Q: The target is an M67 family peptidase from a Candidatus Bathyarchaeota archaeon: MTIVLKRSMVDEIAEHSLQEYPREACGIMAGERRGKTRIVKRVFKTRNRLTSPSRYEIDPEDQLKAFQEAEKMGLEVVGFYHSHPYWESSPSFIDRSLAFYKGYSYAIYSVVTRSLASYIWDGSTFVEEPVKII

The starting design is a 71-residue minibinder: MELIKKIVIGNATVEVYKLRIGKHLLVAEYYKDSNLYDVKDMKVFLLEEPGIYKVTVKVSEDEEKIVEVEV

Here is the predicted structure of the unmutated complex.
């Protein structure tokens, strides 16, 4: 499994993460599925319903809008992202307890290390996937 | 997306939409007053596969109900 993002999309996620600091940023990735590859075509920044540096909950109005817009663009939601203001880009215990959608990418941007990692939720654990930046 | 189900219960609505990719989106909304001017609570779920889903929905200020949806 591999997720593909343009550099500009990684920059958008990084910028959003810095704007929300010290809160977790979150958002939605939409694109195309091509075999084991997800090609991101649009990043949707969303509000986090929580003011926490260690938890996120995507605002449901923003979530609906992202699904509607992806549908209009002929894209599908392929994953989600959030930021870690104070630690590395590996999933926390809380991230594991809140994951829901099997087979979707969960990208994590670390403000501390300035790096993006991505994981596939299989229903019980996160499995790291390569991030290809184009 | 195509609306395929709508359930009204108390001051809440539950709608199910079919996406072009064949999956479904469930949207539950609770309105602050009966005139539906102000959404007070909202839940959105992507339904990956056909099946029966149970969703807890706020239907009044202090009451929730379980709504069952088959897609």
């Amino acid at each position: 499994m591999t997720i593909v993002l343009k550099r500009s999309m990684v920059d958008e996620i990084a910028e959003h993460s810095l704007q929300e600091y010290p809160r977790e940023a979150c958002g939605i990735m939409a694109g195309e599925r091509r075999g084991k590859t997800r090609i991101v075509k649009r990043v949707f920044k969303t509000r986090n319903r929580l003011t926490s540096p260690s938890r996120y909950e995507i605002d449901p109005e923003d979530q609906l809008k992202a699904f509607q817009e992806a549908e209009k663009m002929g894209l599908e939601v392929v994953g989600f992202y959030h930021s870690h203001p104070y630690w590395e880009s590996s999933p926390s215990f809380i991230d594991r307890s809140l994951a829901f959608y099997k087979g979707y990418s969960y990208a994590i941007y670390s403000v501390v290390t300035r790096s993006l990692a991505s994981y596939i939720w299989d229903g019980s654990t996160f499995v790291e996937e390569p991030v290809k930046i184009i | 997306m195509e609306l395929i189900k709508k359930i009204v219960i108390g001051n809440a609505t539950v709608e199910v939409y079919k996406l072009r990719i064949g999956k479904h989106l469930l949207v539950a909304e609770y309105y602050k007053d009966s005139n539906l001017y102000d959404v007070k609570d909202m839940k959105v779920f992507l339904l990956e596969e056909p099946g029966i889903y149970k969703v807890t929905v706020k239907v009044s200020e202090d009451e929730e109900k379980i709504v069952e949806v088959e897609v």

Where do they meet?

A: The binder lays strands across the target's helical Pro60, Leu64 and Phe67, with the target's Glu71, Tyr101 and Tyr104 around them. All structures and effects of substitutions here are inferred from computation, not measured.

Q: What does Arg20Asn do in the binder?

A: Predicted affinity is essentially unchanged, so the parent sequence stays. This loop residue keeps its backbone hydrogen bond to target Glu71, adding another bond to that glutamate but losing contact with target Gly74.

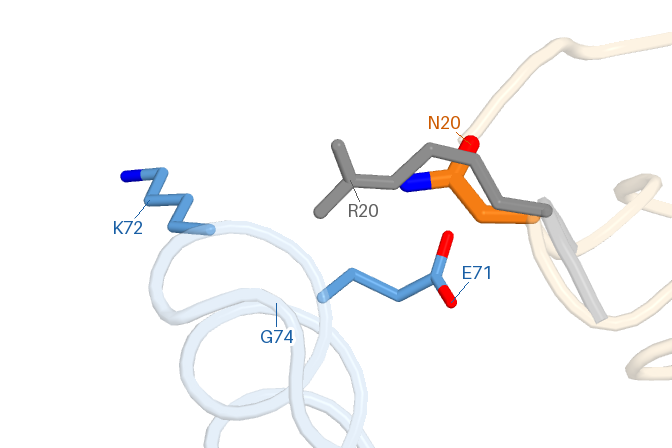
Arg20Asn near target Glu71, Lys72 and Gly74, with the old side chain gray, the new one orange and the target blue. In every panel, a dashed line is a polar contact in that particular model; the text follows the consensus of the predictions, so the two can differ.

Q: And Met42Gln?

A: Predicted affinity decreases sharply. Methionine on strand 4 rests against target Pro60, Glu61 and Leu64, whereas the variant cannot be placed reliably. A polar amide probably suits that largely nonpolar patch poorly.

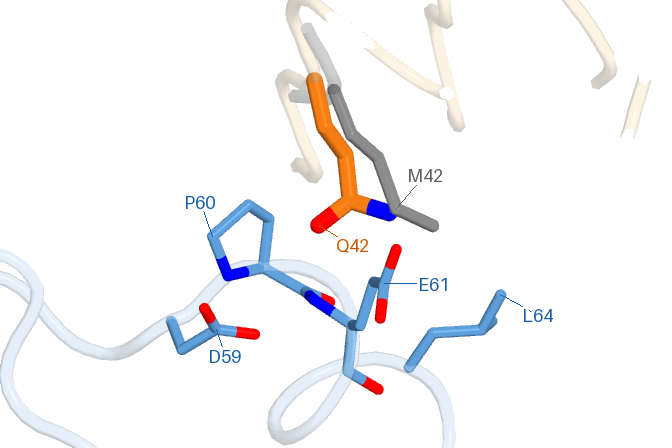
Met42Gln, overlaid on the parent's pose, near target Asp59, Pro60, Glu61 and Leu64.

Q: What about Lys23Asp with Val44Asp?

A: There is a large decrease in predicted affinity, and no dependable pose. In the parent, Lys23 on strand 3 hydrogen-bonds to target Tyr104, and Val44 on strand 4 meets target Pro60 and Gln63. Losing that bond or burying a charge could be responsible.

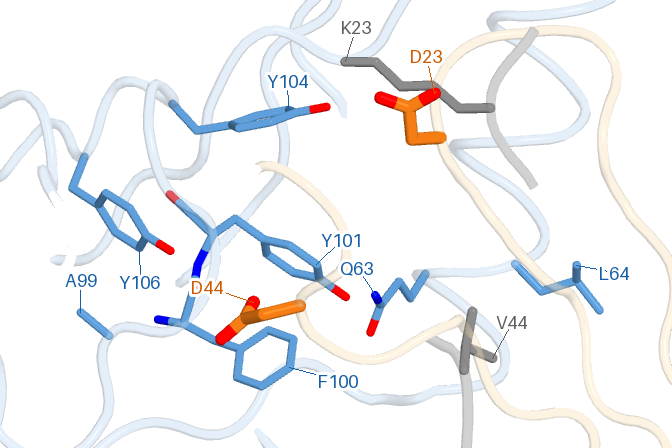
Val44Asp and Lys23Asp, overlaid on the parent's pose, near target Gln63, Leu64, Tyr101 and Tyr104.

Q: How does Met1Glu with Arg20Lys fare?

A: Predicted affinity falls steeply, and the binder's placement becomes uncertain. Its loop residues Met1 and Arg20 both touch target Glu71 in the parent. A new glutamate there may be repelled, though neither substitution is isolated.

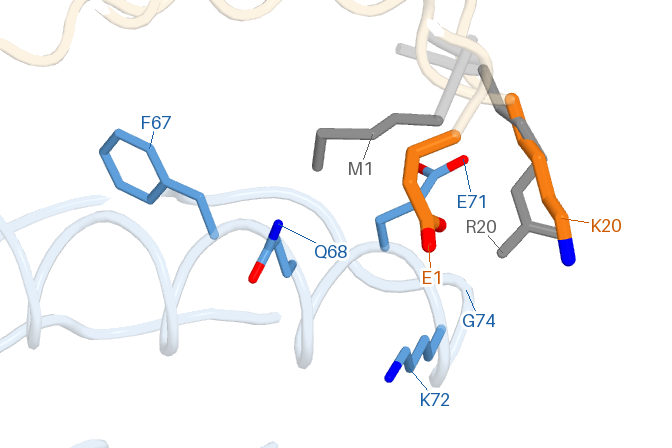
Arg20Lys and Met1Glu near target Gln68, Glu71 and Gly74.

Q: Suppose Lys23Asp comes with Val44Leu?

A: Predicted affinity decreases greatly, with no trustworthy pose. Binder position 44 stays nonpolar this time, which casts suspicion on Lys23Asp, but leucine might also crowd target Pro60 and Gln63.

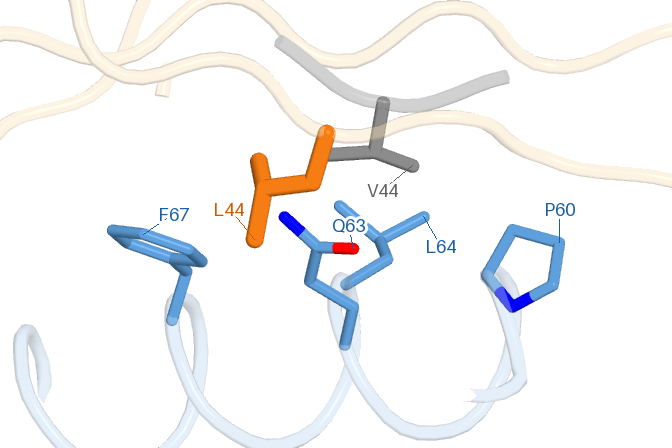
Val44Leu, overlaid on the parent's pose, near target Pro60, Gln63, Leu64 and Phe67.

Q: What comes of Asp38Glu with Phe45Lys?

A: Predicted affinity increases, and this variant becomes the parent sequence. Local contacts do not explain it: before and after, binder loop position 38 has no lasting partner, and position 45 on strand 4 only grazes target Tyr101. The binder shifts, however, bringing its Ile21 against target Phe67, Gln68 and Glu71, while its Met1 and Leu19 leave that glutamate.

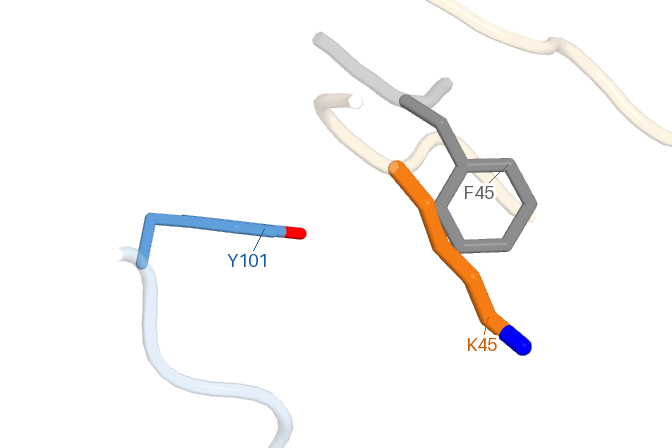
Phe45Lys beside target Tyr101.

Q: And Ile21Ser in that loop?

A: Predicted affinity rises, so the serine is carried forward. It gives up the isoleucine's contacts and merely brushes target Glu76. The pose moves again: binder Met1 returns to target Gln68 and Glu71, and binder Leu19 reaches target Phe67. This seating may outweigh the losses, which include a salt bridge from binder Lys23 to target Glu76.

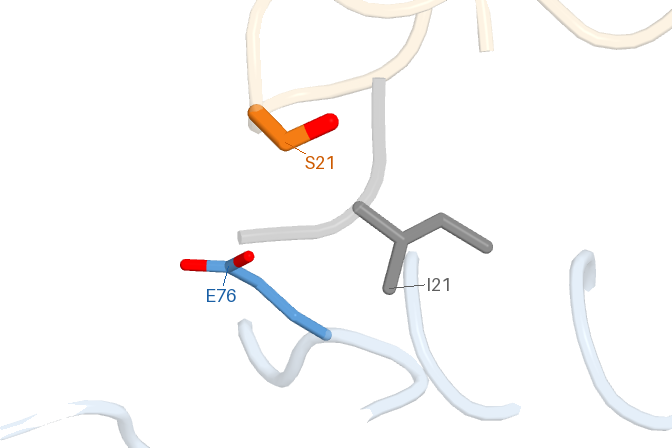
Ile21Ser near target Glu76, with the old binder overlaid on the new pose.

Q: What do Asp41Val and Lys43Gln do together?

A: They increase predicted affinity, and both join the parent sequence. On strand 4, position 41 trades a salt bridge with target Arg49 for packing against target Pro60 and Glu61, taking over from binder Met42. Binder Val44 gains target Leu64, while position 43 still only skims target Pro60. Valine plausibly suits a proline and an acidic neighbour better than aspartate does, but the credit belongs to the pair.

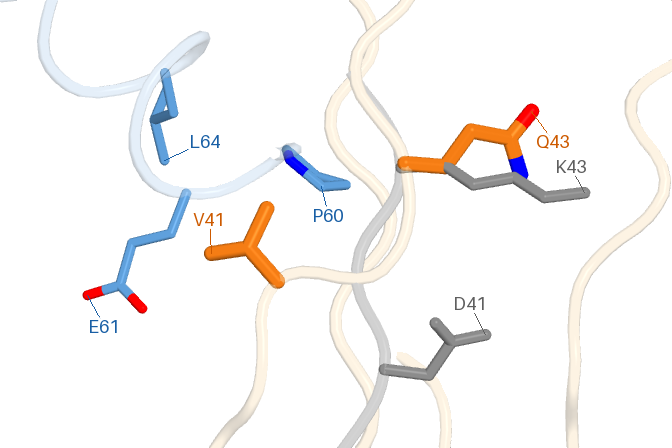
Asp41Val and Lys43Gln near target Pro60, Glu61 and Leu64, with the old binder overlaid on the new pose.

Q: How about Met1Arg with Leu46Lys?

A: Predicted affinity drops sharply, and no reliable pose emerges. The parent's Leu46, on strand 4, nestles among target Phe67, Tyr101 and Tyr104, where a buried charge would probably be costly. Disturbing binder Met1 at target Gln68 and Glu71 may contribute.

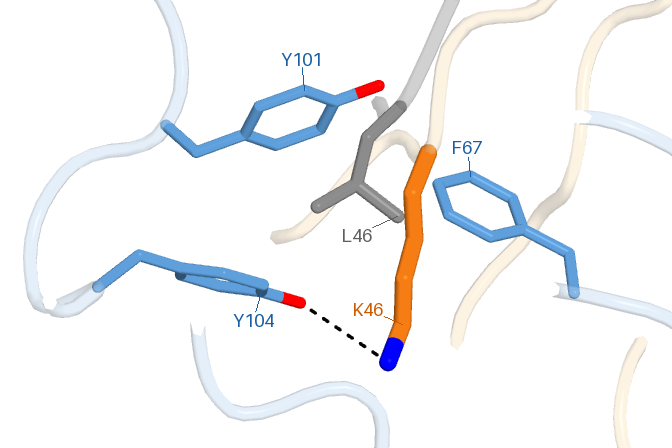
Leu46Lys near target Phe67, Tyr101 and Tyr104.

Q: What does Leu19Val do?

A: It decreases predicted affinity. Leucine on strand 2 spans target Phe67 and Glu71, whereas valine hardly reaches the glutamate and misses the ring. It appears too short.

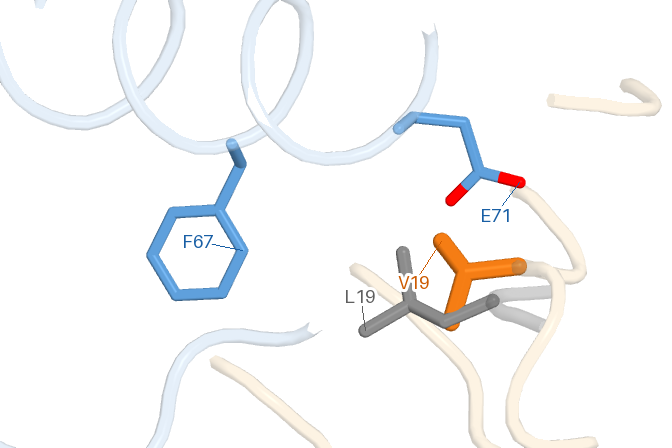
Leu19Val near target Phe67 and Glu71.

Q: And Leu19Arg with Val41Lys?

A: Predicted affinity holds about level, and the parent sequence is kept. The arginine leaves target Phe67 and Glu71 and hydrogen-bonds to target Tyr104 in place of binder Lys23. The new lysine finds no stable partner, but binder Met42 returns to target Pro60, Glu61 and Leu64. These exchanges may offset the losses.

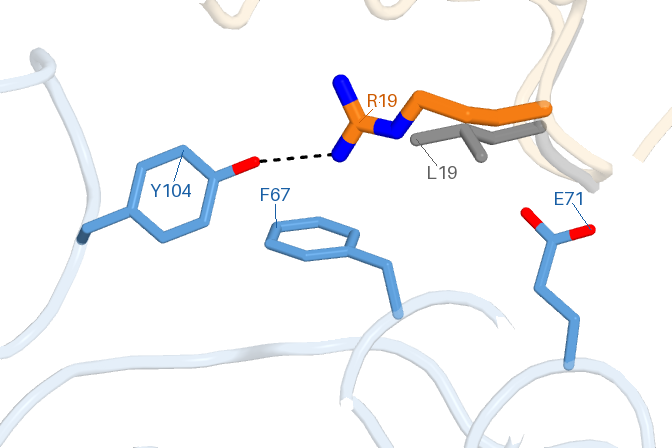
Leu19Arg near target Phe67, Glu71 and Tyr104.

Q: What about Val41Phe alone?

A: Predicted affinity decreases. The ring does not retain valine's contacts with target Pro60 and Glu61. Binder Met42 takes those over, but binder Val44 loses target Leu64, so the patch may be less well covered.

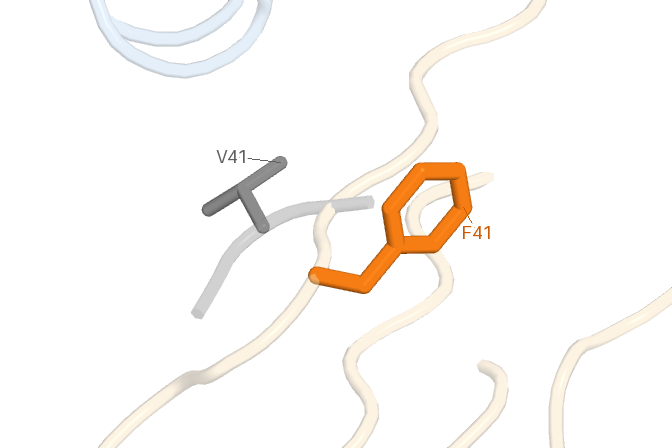
Val41Phe, with the old binder overlaid on the new pose and no target residue near enough to draw.

Q: How does Arg20Leu with Val27Ala turn out?

A: The result is a large decrease in predicted affinity. Binder position 20 keeps its backbone bond to target Glu71 but loses target Gly74, and alanine on strand 3 no longer reaches target Leu64. The binder shifts, its Leu25 leaving target Phe67 and its Val41 leaving target Pro60. Either substitution could trigger this.

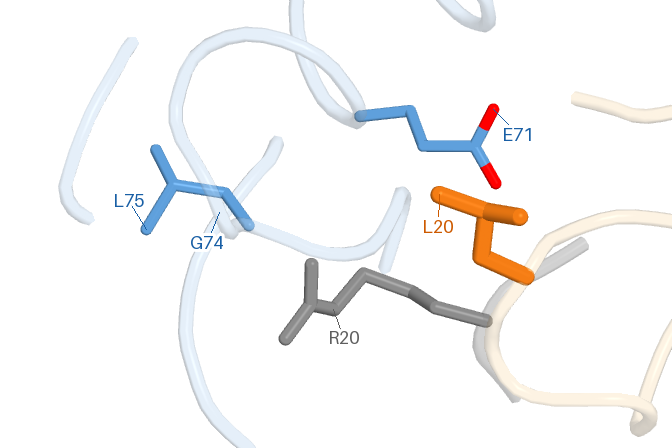
Arg20Leu near target Glu71, Gly74 and Leu75.

Q: What happens with Leu19Ala?

A: Predicted affinity decreases steeply. Alanine loses target Phe67 and scarcely meets target Glu71, and binder Leu46 also comes off that ring. The penalty exceeds valine's, consistent with a need for reach here.

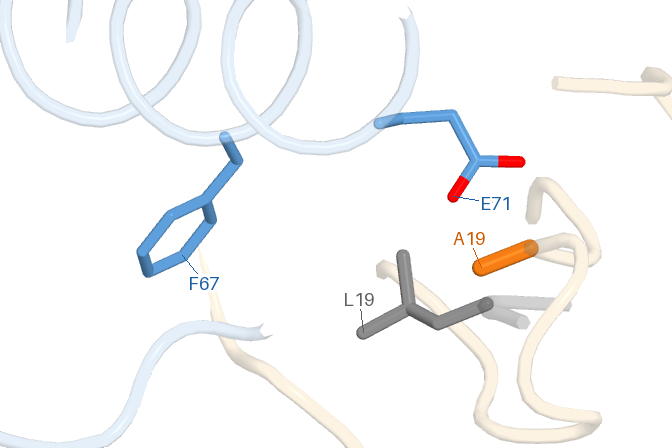
Leu19Ala near target Phe67 and Glu71.

Q: And Leu46Pro with Leu47Ala?

A: Predicted affinity goes down. Proline still contacts target Phe67, Tyr101 and Tyr104, but the backbone hydrogen bond to Tyr101 disappears, plausibly because proline lacks an amide hydrogen. Binder Lys23 also loses its bond to target Tyr104. Binder position 47 has no persistent contact either way, though an indirect effect is possible.

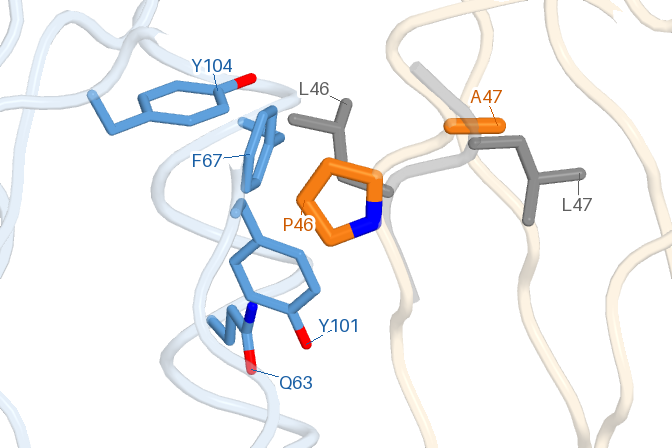
Leu46Pro and Leu47Ala near target Gln63, Phe67, Tyr101 and Tyr104.

Q: What of Lys45Tyr with Glu48Asp?

A: They greatly decrease predicted affinity. Binder position 45 still only grazes target Tyr101. In the following loop, the shorter aspartate keeps the bond to the backbone of target Lys102 but loses packing against Tyr101. Binder Val41 and Val44 also lose helix contacts, and the cause cannot be assigned to either substitution.

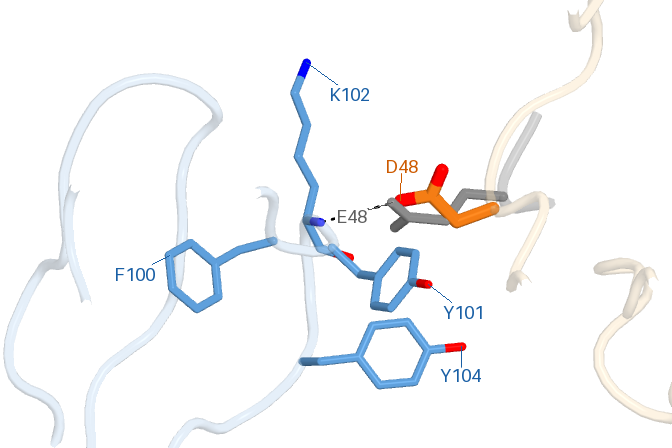
Glu48Asp near target Phe100, Tyr101, Lys102 and Tyr104.

Q: And Met1Glu with Gln43Met?

A: Predicted affinity is far lower. Methionine's packing against target Gln68 and Glu71 gives way to a backbone bond to Glu71, with the negative charges close together. Binder Leu19 loses target Phe67, while position 43 stays marginal at target Pro60. Repulsion would fit both variants containing Met1Glu, although neither isolates it.

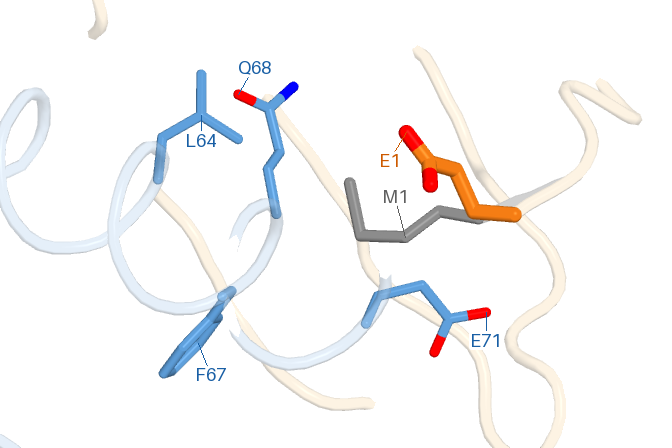
Met1Glu near target Leu64, Phe67, Gln68 and Glu71.

Q: Which design comes out best overall?

A: The one carrying Ile21Ser, Asp38Glu, Asp41Val, Lys43Gln and Phe45Lys, with a confidently modelled interface and predicted affinity far above the start: MELIKKIVIGNATVEVYKLRSGKHLLVAEYYKDSNLYEVKVMQVKLLEEPGIYKVTVKVSEDEEKIVEVEV

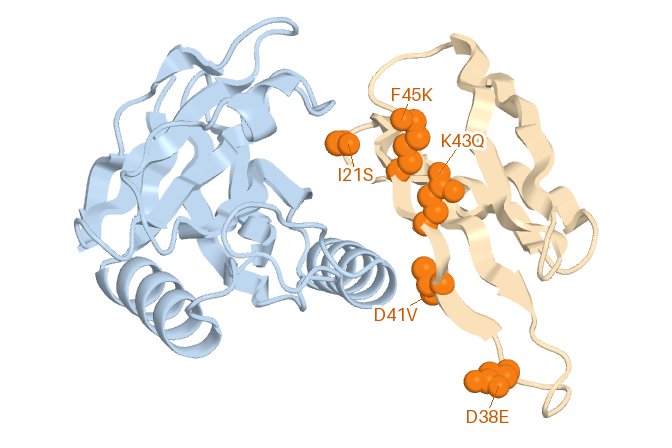
The final complex, with the target pale blue, the binder pale orange and side chains that differ from the start as orange spheres.

Q: So what does this target want from a binder?

A: The predictions favor an aliphatic strand face: binder Val27, Val41 and Val44 over the target's Pro60 and Leu64 patch, binder Leu19 and Leu25 against target Phe67, and binder Leu46 among the target's aromatic rings. Around this they favor backbone hydrogen bonds from binder positions 20 and 46 to target Glu71 and Tyr101, with binder Lys23 bonding to target Tyr104 and binder Glu48 to the backbone of target Lys102. In the binder's loops, they favor uncharged Met1 beside target Glu71 and serine over isoleucine at 21.

Within the binder, they disfavor short side chains at 19, an aromatic ring at 41 and, in the starting design, glutamine at 42. Paired substitutions suggest, less certainly, avoiding charge at 1 and 46, aspartate at 23 and 44, proline at 46, and shorter side chains at 27 and 48.